The target is a PIN domain-containing protein from Thermoplasmatales.

Target sequence: MEKKYLIDGASLIKIFLIKPDSAIDFIENSCIIESCYSEIGDLISNRCSMEEAEDEKARITSLGDDLIDILKSVEIVPVLWDDFKTMLNIAIYKKLNFKEVSYLWAAKENKLILITDSQRISKAAVELDITAKTVEDI

Starting nanobody: QVQLVETGGGLVQPGGSLRLSCTASGFTLSTASVTWYRQAPGKQRELVAVIRFITGKTNYTDSVRGRFTISRDNTKNMVYLQMNSLKPEDTAVYYCNVSWVPSWGQGTQVTVSS

Here is the predicted structure of the unmutated complex.
Amino acid sequence: MEKKYLIDGASLIKIFLIKPDSAIDFIENSCIIESCYSEIGDLISNRCSMEEAEDEKARITSLGDDLIDILKSVEIVPVLWDDFKTMLNIAIYKKLNFKEVSYLWAAKENKLILITDSQRISKAAVELDITAKTVEDI
Amino acid sequence: QVQLVETGGGLVQPGGSLRLSCTASGFTLSTASVTWYRQAPGKQRELVAVIRFITGKTNYTDSVRGRFTISRDNTKNMVYLQMNSLKPEDTAVYYCNVSWVPSWGQGTQVTVSS
Repeated sequence: MEKKYLIDGASLIKIFLIKPDSAIDFIENSCIIESCYSEIGDLISNRCSMEEAEDEKARITSLGDDLIDILKSVEIVPVLWDDFKTMLNIAIYKKLNFKEVSYLWAAKENKLILITDSQRISKAAVELDITAKTVEDI
Repeated sequence: QVQLVETGGGLVQPGGSLRLSCTASGFTLSTASVTWYRQAPGKQRELVAVIRFITGKTNYTDSVRGRFTISRDNTKNMVYLQMNSLKPEDTAVYYCNVSWVPSWGQGTQVTVSS
């Protein structure tokens, strides 16, 4: 089945919080880029480091474990070396870091709807004629 | 509103058994890893057992391994904790939870006493 969405790490976590019964079906219709793994790892580890209660740390870790299991089956859209120069120009002109531009470029090249809560990415998406939505919008 | 409800607690003699049940309203447990916790008086709530939704793998804290069994019945939207060979140190309020549910249920009291 052809995938419809490209989802960033923060949105992947958020969909379980606000749409728990539809999260799996949505994720099965979604792709990620490879950096999504480190995004999720950073989000989980940072959340745990800010938490002092051991039972809350256990809940955060459990969410991370579930996300890792899900990600093993999610399609990864590659960001190709052939596109590096174009992506770098976009990053410079739009003042985006390379992760941000990687999501935008992957969505554009694969005609995917980008799911992100990032205002920086969403603003750039409008300018680049890329459809971007938040988790609340779907 | 998403809620988890624990039932099945009670008073039991050492060496006895109980089966706790975890049910959910507002969502389906089959798409969530479910963890049992317990809280003894004056102590922090601690992890007891987990059943993961993708792999179905189970894990247990060392003090209950071999005595407690966590299981899932997706047709009834229920998760269970079978507690065998109960000891006075197992006395606690037991809670079930999933990682993305921000609140705790009322729990179910387990008391192991002669």

All structures and binding effects here are predicted by computation, not measured in a lab.

Adding Phe27 to Ile and Thr31 to Trp (CDR1) plus Val101 to Asn (CDR3) to the binder should make binding tighter. Ile27 rests against target Pro20, which Phe only grazed, and Trp31 covers target Asp21 and Ile24, where Thr reached just Ile24. Position 101 loses its backbone hydrogen bond to target Arg59, while binder Ser99 gains one. The fuller CDR1 packing plausibly outweighs the hydrogen bonds lost at binder Thr28 and Asn97. This variant becomes the reference, the design that further swaps build on.

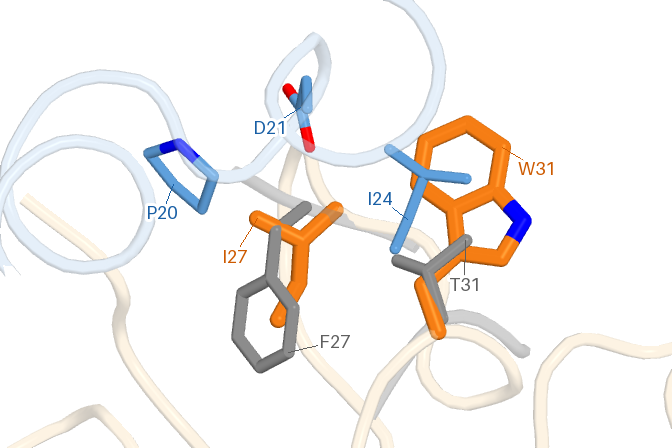
Thr31 to Trp and Phe27 to Ile near target Pro20, Asp21 and Ile24, with old side chains gray, new ones orange and target residues blue. Each close-up shows one of several predicted models, with close polar atoms joined by dashes; the description keeps to bonds found in a majority of the models.

Carrying Ile27 to Val and Thr35 to Phe (CDR1) with Phe53 to Trp (CDR2), the binder is predicted to bind far worse than the reference. Phe53 lay against target Ile24, Asp66 and Ile70, and Thr35 skimmed target Ser62. Bulkier rings may crowd these spots, but the variant has no reliable pose to check.

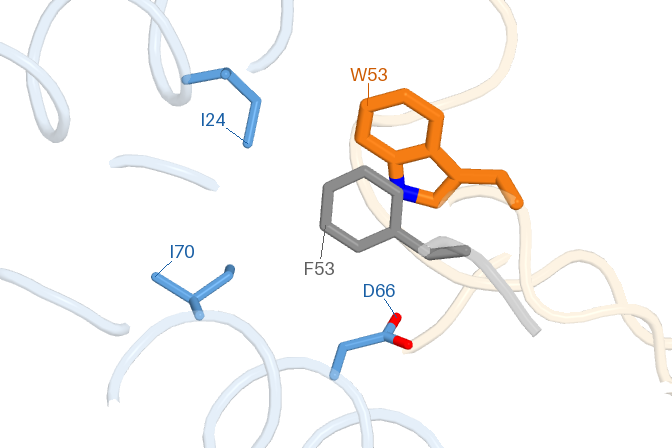
Phe53 to Trp, overlaid on the reference pose, near target Ile24, Asp66 and Ile70.

The computed outcome of Ile54 to Phe and Lys57 to Asp (CDR2) with Trp100 to Tyr (CDR3) is a large improvement. Phe54 extends the packing from target Asp69 to Ile70, while position 57 makes no lasting contact either way. Tyr100 keeps target Pro20 but leaves Phe16. Binder Trp31 now reaches target Phe16 and Ile70 and hydrogen-bonds to the Pro20 backbone, so the smaller ring at 100 may let it settle into this hydrophobic patch. All three swaps enter the reference.

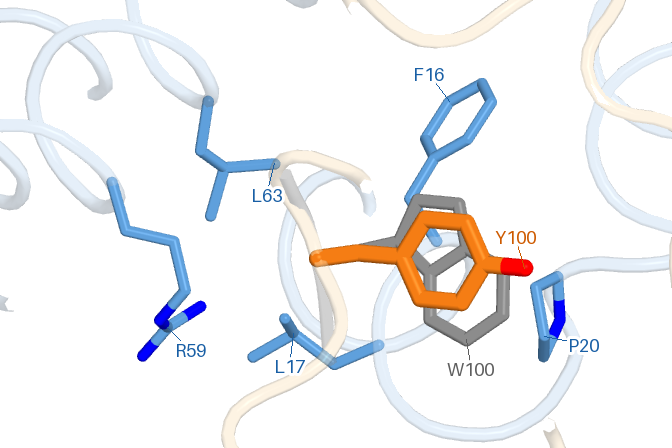
Trp100 to Tyr near target Phe16, Leu17 and Pro20.

So, the variant with Trp31 to Thr, Phe54 to Ile and Tyr100 to Trp versus the reference: it should bind far more weakly. Trp100 regains target Phe16, and Ile54 still meets target Asp69 and Ile70, but Thr31 holds on to nothing. Losing the indole's packing and hydrogen bond at 31 looks like the main cost.

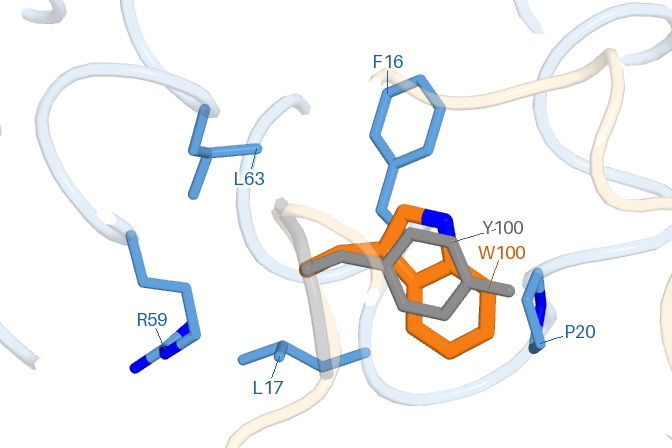
Tyr100 to Trp near target Phe16, Leu17 and Pro20.

For predicted binding, Ala32 to Gly (CDR1), Arg52 to Lys (CDR2) and Val98 to Gly (CDR3) make the binder inferior to the reference. Arg52 formed salt bridges with target Asp66 and Asp69 and hydrogen-bonded to the Asp65 backbone. Lys keeps only the Asp69 bridge, probably because one amine cannot span the acidic cluster as a guanidinium can. The glycines may also loosen their loops.

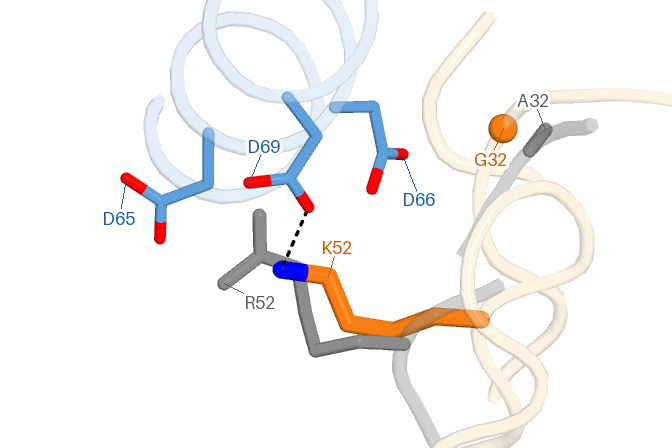
Arg52 to Lys and Ala32 to Gly near target Asp65, Asp66 and Asp69.

Putting Ser99 to Asn, Tyr100 to Lys and Asn101 to Tyr into CDR3 should weaken binding greatly. Ser99 nestled against target Ser62 and Leu63 and hydrogen-bonded to Arg59 and Asp66. No dependable complex emerges, but Asn may be too big there, and Lys may be a poor substitute for a ring against target Pro20.

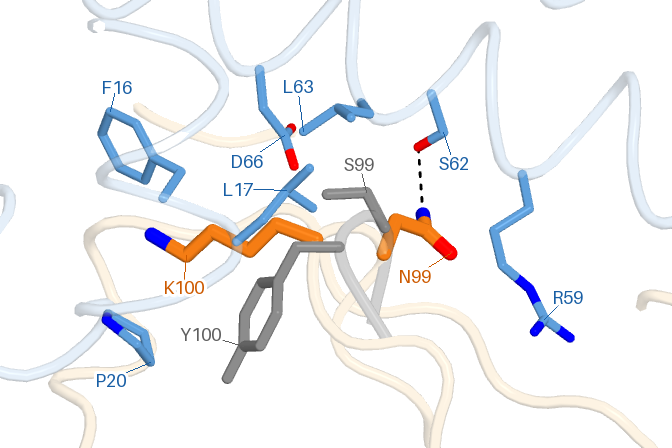
Ser99 to Asn and Tyr100 to Lys near target Pro20, Ser62, Leu63 and Asp66.

With Ile27 to Phe, Phe54 to Ile and Asn101 to Val, the binder is expected to bind worse than the reference. Position 27 gives up its packing against target Pro20 and Asp21, and position 54 loses target Ile70. Position 101 only brushes target Arg59 either way, so the lost packing is the likelier cause.

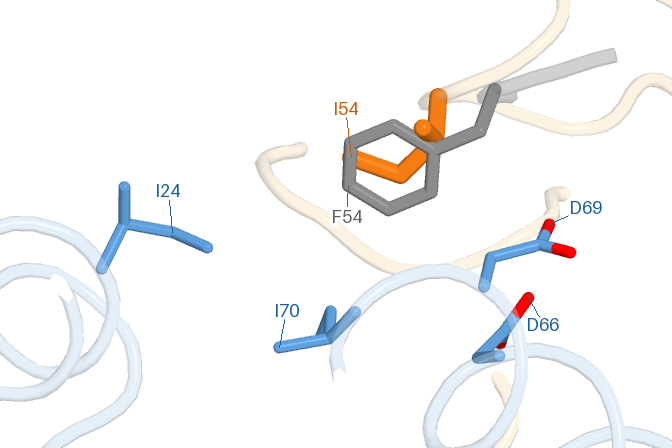
Phe54 to Ile near target Asp69 and Ile70.

The modelled result of Ala32 to Thr and Ser33 to Arg (CDR1) with Ser99 to Asp (CDR3) is a large loss. Both serines hydrogen-bonded to target Asp66. The variant cannot be placed with confidence, but Arg may not fit, despite its complementary charge, and Asp99 would put one carboxylate beside another.

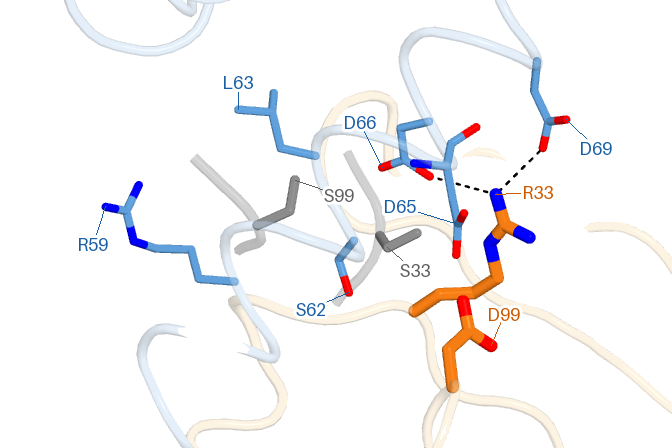
Ser33 to Arg and Ser99 to Asp near target Arg59, Ser62 and Asp66.

Set the variant with Ser33 to Trp and Asn101 to Ser against the reference, and its predicted binding is far weaker. Asn101 hardly met the target, whereas Ser33 held target Asp66 through both backbone and side chain. Without a trustworthy structure, an oversized ring at 33 is the best guess.

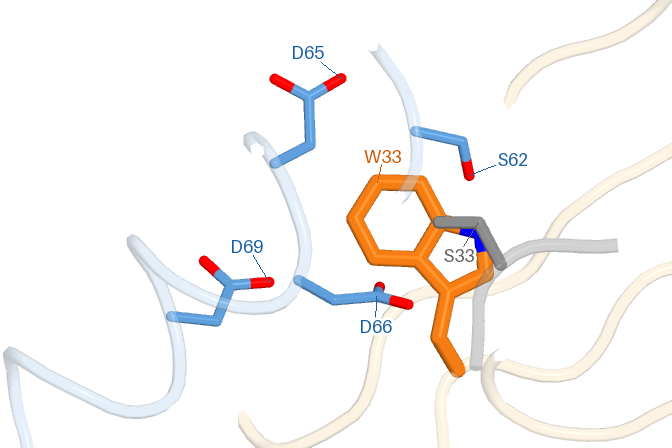
Ser33 to Trp near target Ser62, Asp65 and Asp66.

In terms of computed binding, Ile27 to Thr and Ser33 to Met leave the binder far inferior to the reference. The pose is uncertain, but Met has no hydroxyl for target Asp66, and Thr offers target Pro20 less hydrophobic surface. Arg, Trp and Met together suggest that position 33 needs to stay small, though none is tested alone.

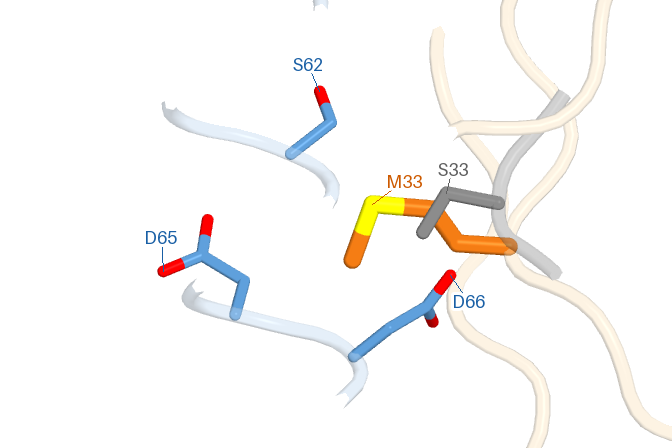
Ser33 to Met near target Ser62, Asp65 and Asp66.

Introducing Trp31 to Leu, Phe54 to Val and Ser99 to Asp should make binding much weaker. No clear binding mode results. Leu and Val probably cover less of the patch around target Ile70 than the rings did, Leu cannot supply the indole's hydrogen bond, and Asp99 again risks repelling target Asp66.

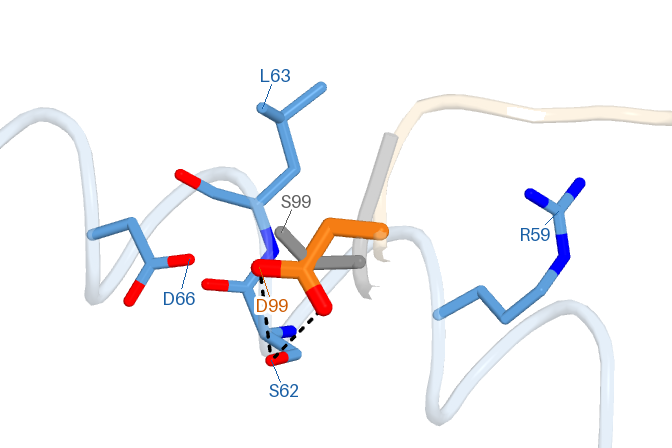
Ser99 to Asp near target Ser62, Leu63 and Asp66.

Carrying Arg52 to Lys and Thr55 to Tyr (CDR2) with Tyr100 to Ile (CDR3), the binder is modelled as binding far worse than the reference. Its placement is unresolved. Lys52 presumably engages fewer target aspartates again, and Ile100 may suit target Pro20 less than a flat ring does. Thr55 only skirted target Asp69, so the part Tyr55 plays is unclear.

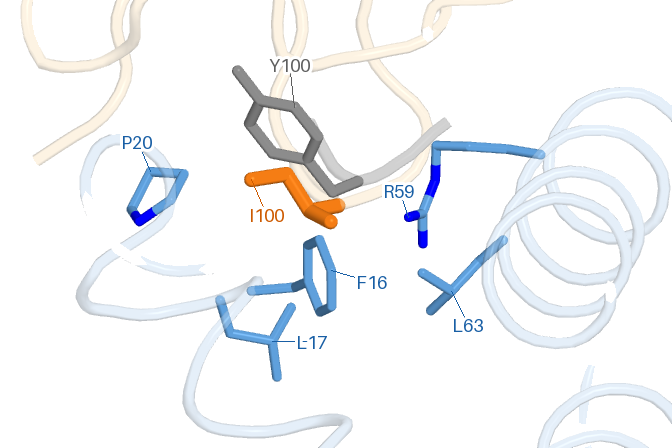
Tyr100 to Ile near target Phe16, Leu17 and Pro20.

The predicted effect of Gly26 to Tyr (CDR1), Arg52 to Gln (CDR2) and Pro102 to Ile (CDR3) on target engagement is a large loss. Gly26 and Pro102 were marginal contacts, so suspicion falls on neutral Gln, which cannot form salt bridges with target Asp66 and Asp69. There is no firm pose to confirm this.

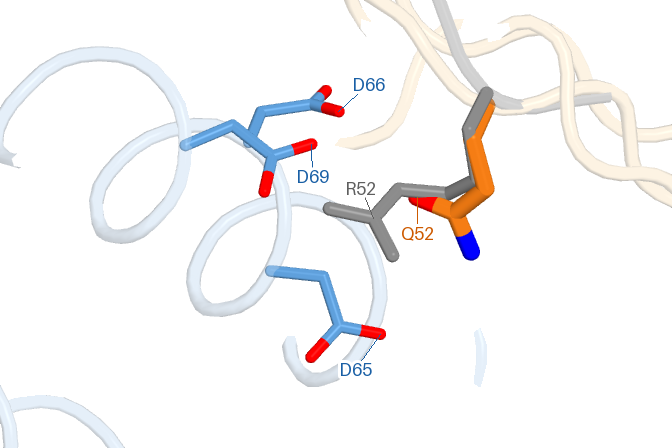
Arg52 to Gln, overlaid on the reference pose, near target Asp65, Asp66 and Asp69.

So, the variant with Gly26 to Leu (CDR1) and Asn97 to Arg (CDR3) versus the reference: it should bind tighter. Asn97 only grazed target Arg59. The longer Arg lies along that residue, forms a salt bridge with target Glu56 and hydrogen-bonds to the Asp55 backbone, apparently outweighing the nearby like charge. Leu26, like Gly, scarcely meets target Asp21, so Arg97 is the likelier contributor, though it is not isolated. Both swaps join the reference.

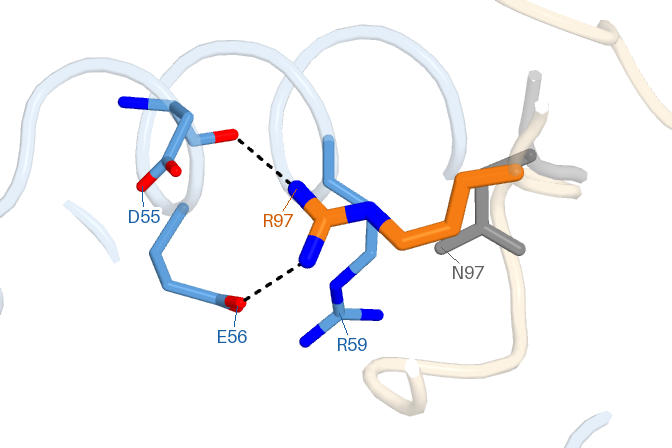
Asn97 to Arg near target Asp55, Glu56 and Arg59.

For expected binding, Ile27 to Tyr and Thr28 to Asn in CDR1 make the binder far inferior to the reference. Tyr27 gains packing against target Pro20, but Asn28 loses Thr's packing and backbone hydrogen bond with target Asp21. Binder Trp31 also loses target Phe16, Leu63 and its bond to the Pro20 backbone, which suggests that swaps nearby can unseat this anchor.

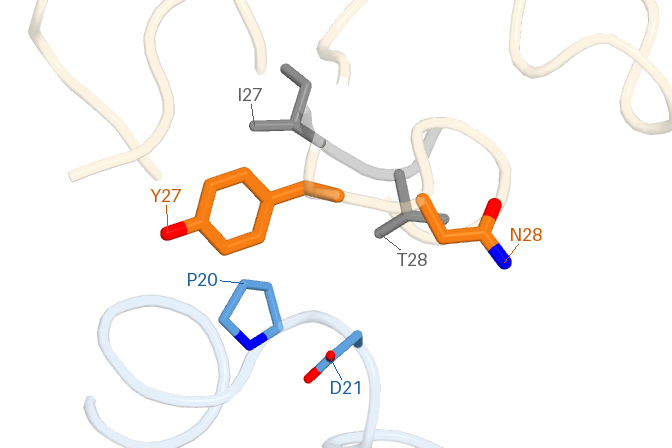
Ile27 to Tyr and Thr28 to Asn near target Pro20 and Asp21.

The best design overall carries Leu26, Ile27, Trp31, Phe54, Asp57, Arg97, Tyr100 and Asn101. It is predicted to bind far better than the starting nanobody, with a confidently modelled interface.

Final sequence: QVQLVETGGGLVQPGGSLRLSCTASLITLSWASVTWYRQAPGKQRELVAVIRFFTGDTNYTDSVRGRFTISRDNTKNMVYLQMNSLKPEDTAVYYCRVSYNPSWGQGTQVTVSS

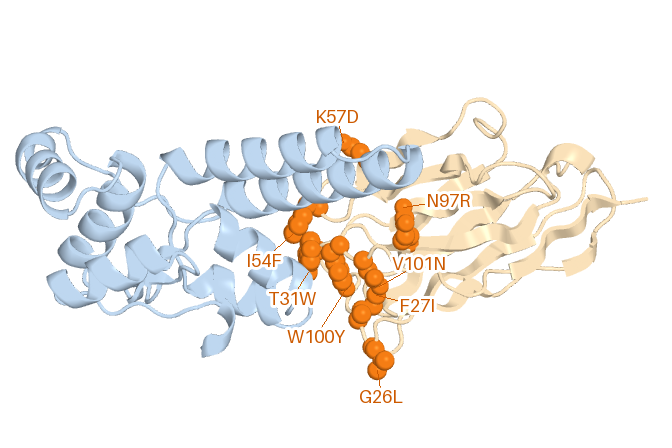
The final complex, with the target pale blue, the binder pale orange and side chains that differ from the start as orange spheres.

The predictions favor a binder that serves both a hydrophobic patch and a largely acidic helix. For the patch, they favor aromatics: Trp31 against target Phe16, Pro20, Ile24, Leu63 and Ile70, flanked by binder Phe54 on target Asp69 and Ile70 and binder Tyr100 on target Pro20. Binder Thr28 holds target Asp21 alongside.

Along the helix, they favor arginines at binder positions 52 and 97, the first pairing with target Asp66 and Asp69 and the second with Glu56, plus small serines at 33 and 99 to hydrogen-bond to target Asp66. The binder's framework Tyr37 and Trp104 rest on target Asp55 but are never varied.

Since the swaps come in groups, the cautions are inferences: avoid enlarging either serine, placing an acid at 99, replacing Arg52 even with Lys, shrinking the rings at 31 and 54, or reshaping CDR1 in ways that dislodge Trp31.